Client: How does a small helical binder cover a patch where greasy side chains lie among charged ones and exposed backbone? My target is a thioesterase from Hyphomicrobiales.

Target sequence: MAVEARRLEPVDGVFGIAAASRVLIETLPSWMQELGLLVEAVEAGRPASAPPDWQPGAIVRLPFSVRLARGGIVCSQALMAAADTAMALACAAVWNGQRPTSAVDQTIHFLRPANVDILADARIVRIGRNTVFGRVSLSSAVDGREIGMVSTAYAIL

Starting minibinder: SGLSQKETQKVERFIVEKAIGLGKEIYNEAFDILDSNYSAAEKFINVALVLQEFGQMEVLAELLALVKELSEETYEAIVEALNN

Predicted complex (target, then binder):
């Protein structure tokens, strides 16, 4: 009788993959949930092996689906939705919870078509008094090839 | 333990993805376990027990196979707990 299951002590949570996934399931409208977005990673604090230029963030996976493709290529709307969602999770990770924000500026450059799962790696560049600046790298989950790059600014409401 | 941070996250992603597909009752229990500050081994033992309690034996077997691939020590601890 080494472990009594289900008697885990309630503790203040770490904002990790499960917490981020709960945000997606419980706060996204149903049409957004049909994208099938998955939380790949949450990096609220610097990992031990982090490179010097590491920034806090979150990585979201957009599974490939013919429903989200035009001519076999992932549509730009799904890419933009994945990037914006990843930024929201990156903010939630840094704040250990969600805060209301409003998008001010989002610039996306589409670099390469893709017919594979996409990783949206969102990073917090800077949090000012009332603004968040972020960056999202969109890449192929298969070979890491860059699909797009996003620059973001959000107002903290 | 015997799981690196990267290996722990891999198991967590697996659990989250499978639990979502099993429904709200199950993923709420699994996510509460994963969101805790308990060790990775304690978390995975308790998730395995939740899956067993809800009769999710196929997902449980997949979890065991993944954990065994990454840490025999953690795998053995889970199996011991399931047999009690």
């Amino acid at each position: 009788m080494a472990v009594e299951a289900r008697r885990l002590e309630p503790v203040d949570g770490v904002f990790g993959i499960a917490a981020a996934s709960r945000v997606l399931i419980e706060t996204l409208p149903s049409w957004m949930q049909e994208l099938g977005l998955l939380v790949e990673a949450v990096e609220a604090g610097r990992p031990a092996s982090a490179p010097p230029d590491w920034q806090p963030g979150a990585i979201v996976r957009l599974p490939f689906s013919v429903r989200l493709a035009r001519g076999g290529i992932v549509c730009s709307q799904a890419l933009m939705a994945a990037a914006d969602t990843a930024m929201a999770l990156a903010c939630a990770a840094v704040w250990n919870g969600q805060r209301p924000t409003s998008a001010v500026d989002q610039t996306i450059h589409f670099l390469r078509p893709a017919n594979v799962d996409i990783l949206a790696d969102a990073r917090i560049v800077r949090i000012g008094r009332n603004t968040v600046f972020g960056r999202v790298s969109l890449s192929s989950a298969v070979d890491g090839r860059e699909i797009g790059m996003v620059s973001t600014a959000y107002a903290i409401l | 333990s015997g799981l690196s941070q990267k290996e722990t996250q891999k198991v967590e992603r697996f659990i989250v993805e499978k639990a979502i597909g099993l429904g709200k009752e199950i993923y709420n229990e699994a996510f509460d376990i994963l969101d805790s500050n308990y060790s990775a081994a304690e978390k995975f033992i308790n998730v395995a027990l939740v899956l067993q309690e809800f009769g999710q034996m196929e997902v449980l077997a997949e979890l065991l196979a993944l954990v065994k691939e990454l840490s025999e020590e953690t795998y053995e601890a889970i199996v011991e707990a399931l047999n009690n």

Consultant: It has to bury nonpolar surface while leaving polar groups a partner or access to water. Every structure here is a prediction, and each effect on binding comes from a computed interface score rather than a measurement. We compare each round with the best design so far, the parent sequence.

Client: Take E53K. Glu53, in the binder's third helix, forms a salt bridge with target Arg6. What does reversing its charge do?

Consultant: The design is comparable by the score, so the parent sequence stays. Lys53 has no lasting contact with the target, which suggests that the bridge contributes little.

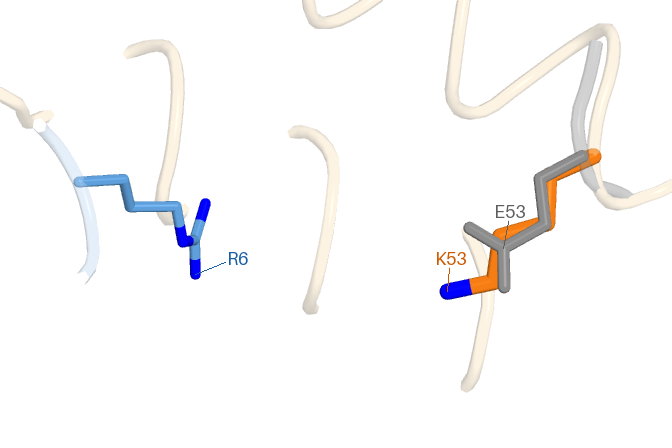
E53K beside target Arg6, with the old side chain in gray, the new one in orange and target residues in blue. Here and below, any dashes link polar atoms that lie close in one sampled model; the text follows the consensus of the predictions, so the two can differ.

Client: What about N28W, in the second helix? The backbone of Asn28 hydrogen-bonds to target Arg22.

Consultant: It underperforms in silico and is dropped. Trp28 rests against target Arg22 and Glu26, but the hydrogen bond is gone. A bulky ring may suit this charged spot poorly.

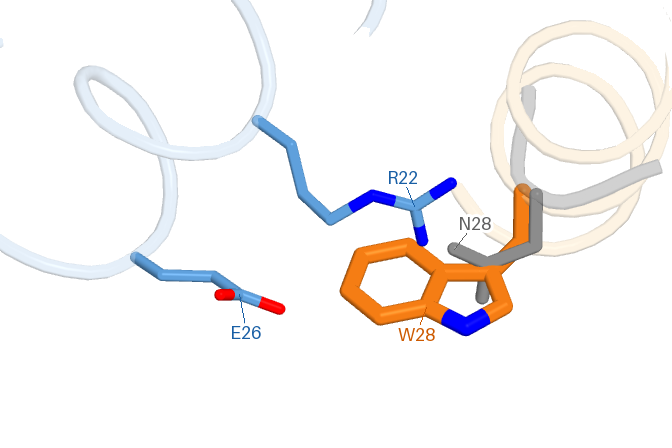
N28W with target Arg22 and Glu26.

Client: And E53G, which removes the side chain paired with target Arg6?

Consultant: That finishes level and is not kept. Gly53 makes no persistent contact. With both reversal and removal tolerated, this salt bridge looks dispensable.

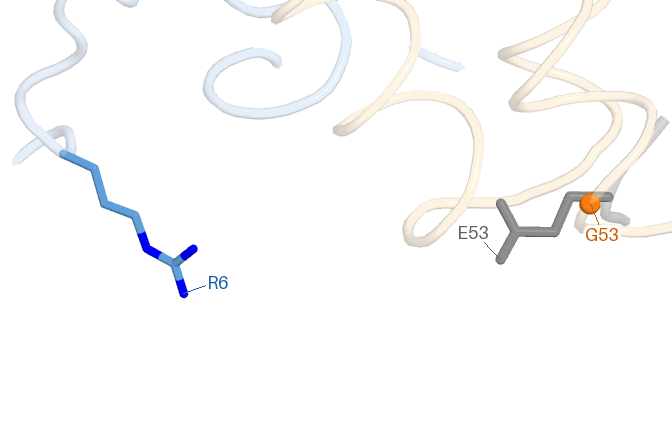
E53G near target Arg6.

Client: N46G changes a third-helix asparagine that has no stable contact with the target. Does it matter?

Consultant: The score is essentially unchanged, and Asn46 stays. Gly46 does not engage the target either, so there is probably little to lose.

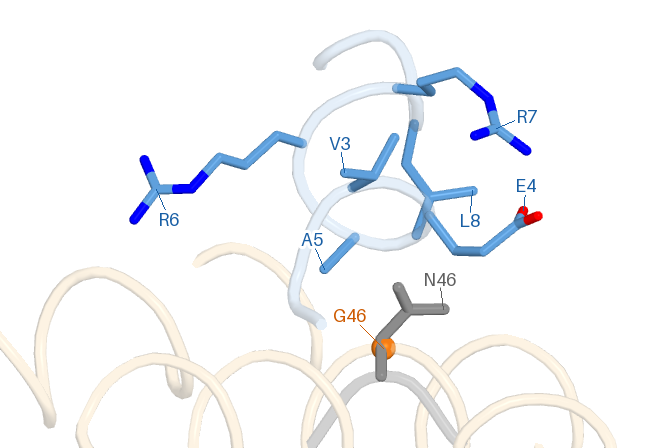
N46G alongside the target stretch from Val3 to Leu8.

Client: L49W enlarges Leu49, another third-helix residue without a regular partner on the target.

Consultant: It ties with the parent sequence and is set aside. Trp49 does reach target Ala5 and Arg6. Elsewhere, binder Glu17 meets target Leu38, while binder Tyr27 and Asn46 hydrogen-bond to target Glu26 and the Leu8 backbone, respectively. Extra contacts need not mean stronger predicted binding.

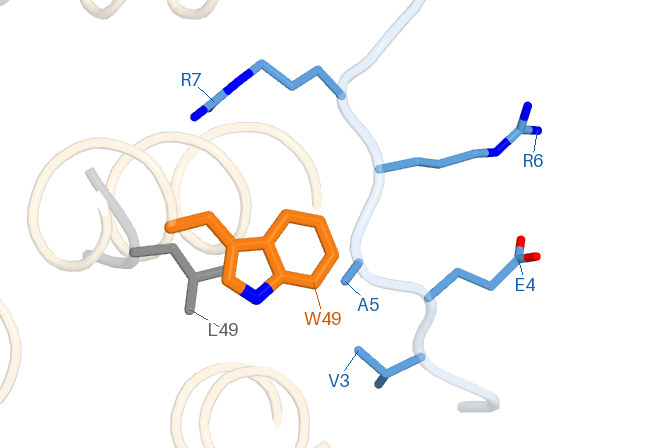
L49W with the target segment from Val3 to Arg7.

Client: What if that same unengaged leucine becomes tyrosine, L49Y?

Consultant: The result is again comparable, and Leu49 remains. Tyr49 finds no lasting partner, though binder Tyr27 and Asn28 gain hydrogen bonds to target Glu26 and Arg22, respectively. Neither aromatic ring seems to offer an advantage here.

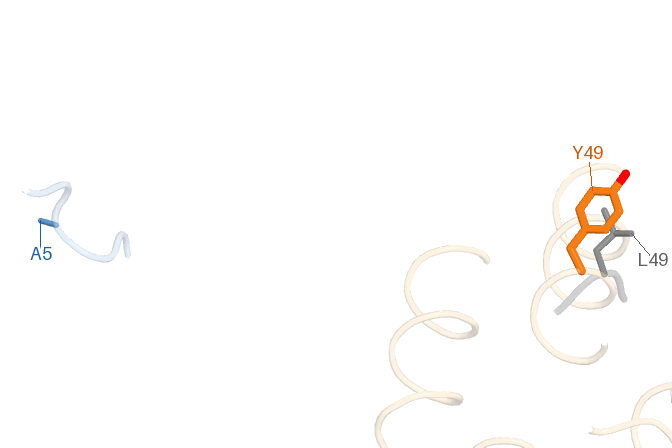
L49Y near target Ala5.

Client: How does N46S fare, putting serine where asparagine holds nothing on the target?

Consultant: It is on a par with the parent sequence and is not adopted. Ser46 only grazes target Arg7 and Leu8. Binder Glu29 and Glu53 gain salt bridges to target Arg7, and binder Tyr38 meets target Val11, but these contacts with the target's loop apparently add little.

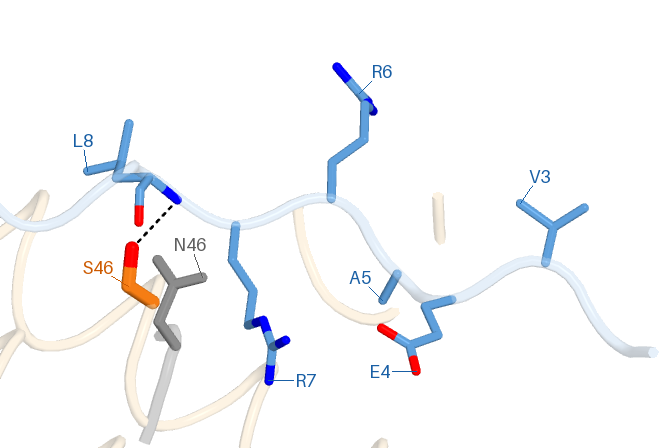
N46S beside target residues Val3 through Leu8.

Client: F31Y adds a hydroxyl to Phe31, in the second helix, whose ring nestles among target Ala18, Ser21, Arg22 and Ile25.

Consultant: The mutant is inferior by the score, so Phe31 stays. Tyr31 keeps the same neighbors, and binder Glu17 picks up target Leu38, so the contacts do not explain the decline. Possibly the hydroxyl loses water without gaining a hydrogen bond.

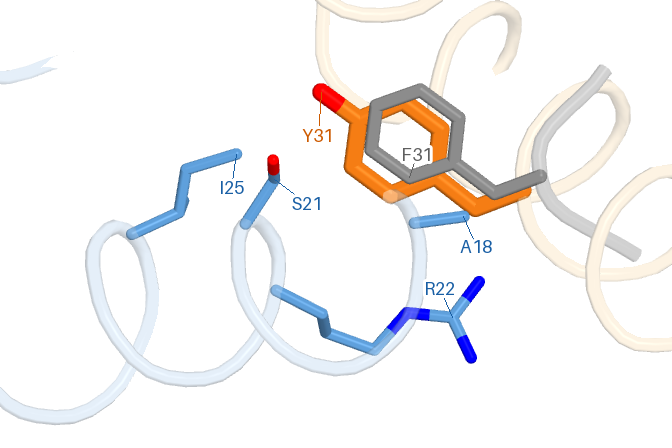
F31Y among target Ala18, Ser21, Arg22 and Ile25.

Client: In the first helix, Glu17 just brushes target Leu38. What comes of E17T?

Consultant: There is no appreciable difference, and it is left behind. Thr17 brushes the same leucine, suggesting a peripheral position. A new salt bridge between binder Glu53 and target Arg7 brings no evident benefit.

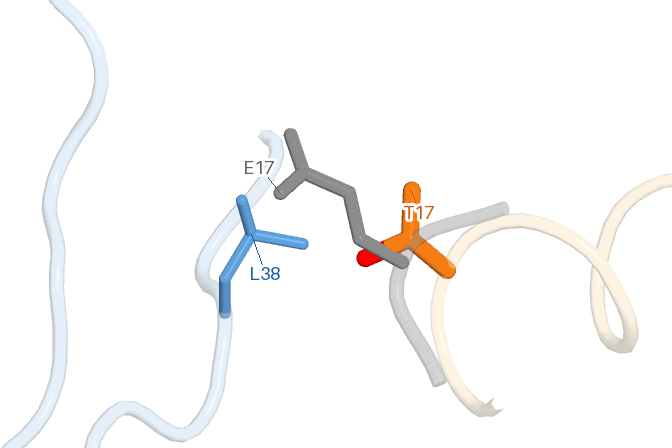
E17T next to target Leu38.

Client: N28D puts a negative charge on the residue whose backbone bonds to target Arg22.

Consultant: This mutation outperforms in silico and enters the parent sequence. Asp28 itself only skims Arg22, while binder Glu12 settles against target Ile17 and binder Tyr27 hydrogen-bonds to target Glu26. A small acid may complement the arginine better than asparagine or tryptophan does, although the gain could be indirect.

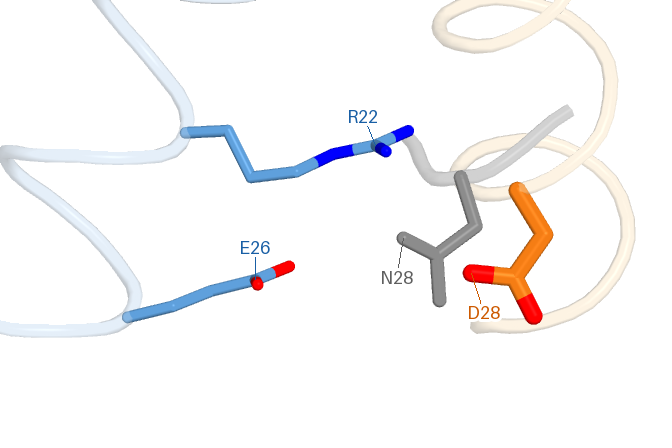
N28D with target Arg22 and Glu26.

Client: Then consider D35S, in the second helix. In the updated parent sequence, Asp35 lies against target Ala19, hydrogen-bonds to its backbone and forms a salt bridge with target Arg22.

Consultant: Serine is superior by the score and is carried forward with N28D. Those contacts give way to a backbone-to-backbone hydrogen bond with target Val14, and binder Asp28 now bridges to Arg22. Perhaps the smaller, neutral residue lets the backbones approach and eases the crowding of acids around that arginine.

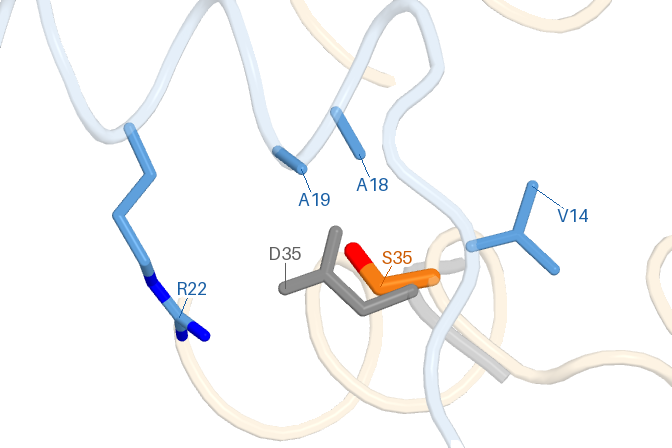
D35S with target Val14, Ala18, Ala19 and Arg22.

Client: Its neighbor Leu34 sits against target Ala18. What happens with L34F?

Consultant: In silico it underperforms, and leucine is retained. Phe34 hardly reaches Ala18. Binder Glu12 gains hydrogen bonds to the backbone of target Ile17 and Ala18, and binder Val16 meets Ile17. However, binder Arg13 loses target Ile17, Asn46 loses target Leu8, and Tyr27 loses its hydrogen bond to target Glu26. The larger ring seems to unsettle the surrounding fit.

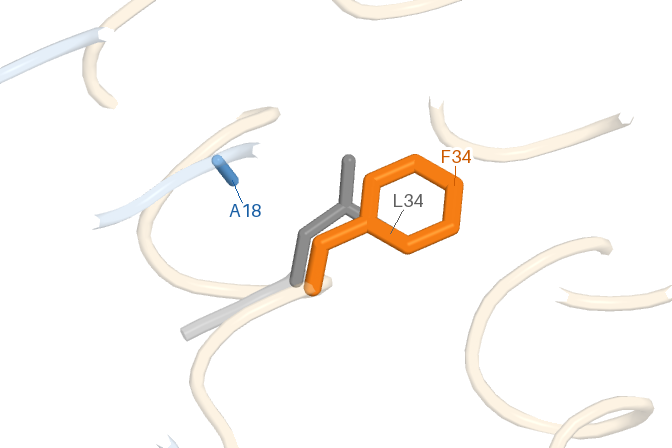
L34F beside target Ala18.

Client: Q9I replaces a first-helix glutamine that leans on target Ile17 and hydrogen-bonds to the backbone of target Val42.

Consultant: By the score it is far inferior, and it is discarded. Ile9 makes only glancing contact with target Ile17 and Glu40, although binder Val16 gains contact with Ile17. Isoleucine is shorter and its side chain cannot hydrogen-bond, so the likely cost is a lost anchor on the target's strand.

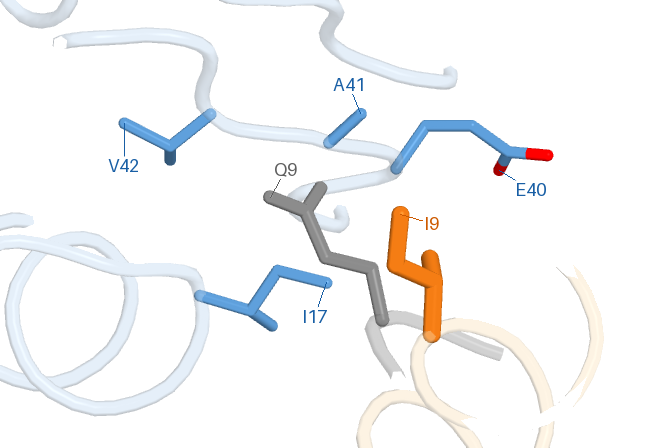
Q9I with target Ile17, Glu40, Ala41 and Val42.

Client: What about A65E? Ala65, in the fourth helix, has no sustained contact with the target.

Consultant: It outperforms the parent sequence in silico and joins N28D and D35S. Glu65 has no sustained contact either, so the interface offers no direct explanation. A long-range charge effect is only a guess.

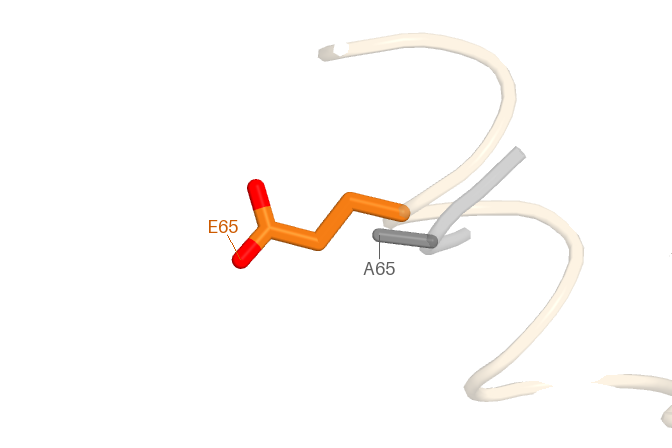
A65E, with no target residue near enough to be drawn.

Client: Y38G removes a ring that extends from a binder loop onto target Leu8.

Consultant: That design is inferior by the score, so Tyr38 stays. Gly38 loses touch with the target, and the binder shifts. Binder Lys24 gains a salt bridge to target Glu26, while Asp28 bonds through its backbone to target Arg22 but approaches the like charge of Glu26. Binder Gln9 lets go of target Ile17 and Val42, and Tyr27 loses its hydrogen bond to Glu26. The tyrosine may brace the whole arrangement, or glycine may loosen the loop.

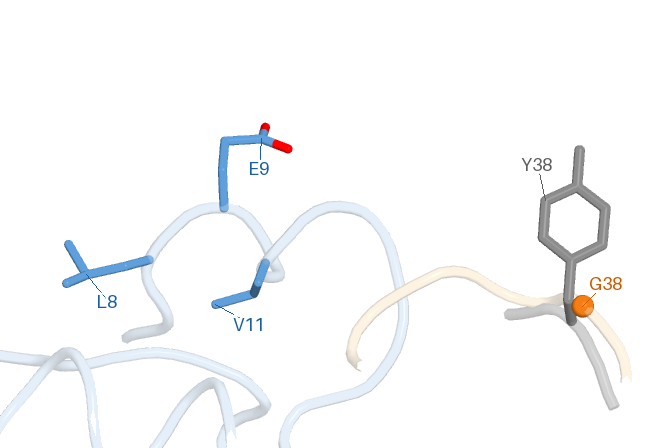
Y38G with target Leu8, Glu9 and Val11.

Client: Which design comes out best overall?

Consultant: The one carrying N28D, D35S and A65E. It is far superior to the start by the score, and its interface is predicted with confidence.

Final sequence: SGLSQKETQKVERFIVEKAIGLGKEIYDEAFDILSSNYSAAEKFINVALVLQEFGQMEVLAELLELVKELSEETYEAIVEALNN

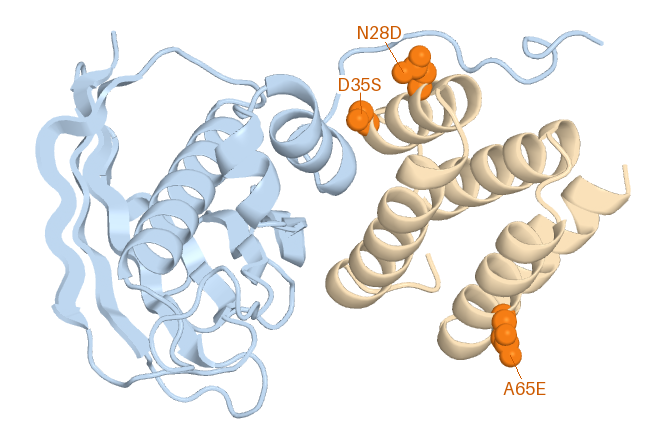
The final complex, with the target in pale blue, the binder in pale orange and side chains that differ from the start as orange spheres.

Client: So what does this target want from a binder?

Consultant: The predictions favor a nonpolar face against the target helix, with binder Phe31 in the middle, Val16 and Leu34 on target Ala18, and Ile20 and Tyr27 on target Ile25. Around it they favor matched polar groups: binder Asp28 and Asp32 pairing with target Arg22, Tyr27 bonding to target Glu26, and a small Ser35 whose backbone meets that of target Val14.

Long polar side chains, binder Gln9 and Arg13, cover target Ile17 while reaching the backbone of target Val42 and Glu40, respectively. Binder Tyr38 supplies a ring for target Leu8, and Glu65 is favored for unclear reasons.

The substitutions tried at binder positions 17, 46, 49 and 53 bring no predicted gain. The models argue against tryptophan at 28, an added hydroxyl at 31, phenylalanine at 34, glycine at 38 and, above all, trading the hydrogen-bonding Gln9 for isoleucine.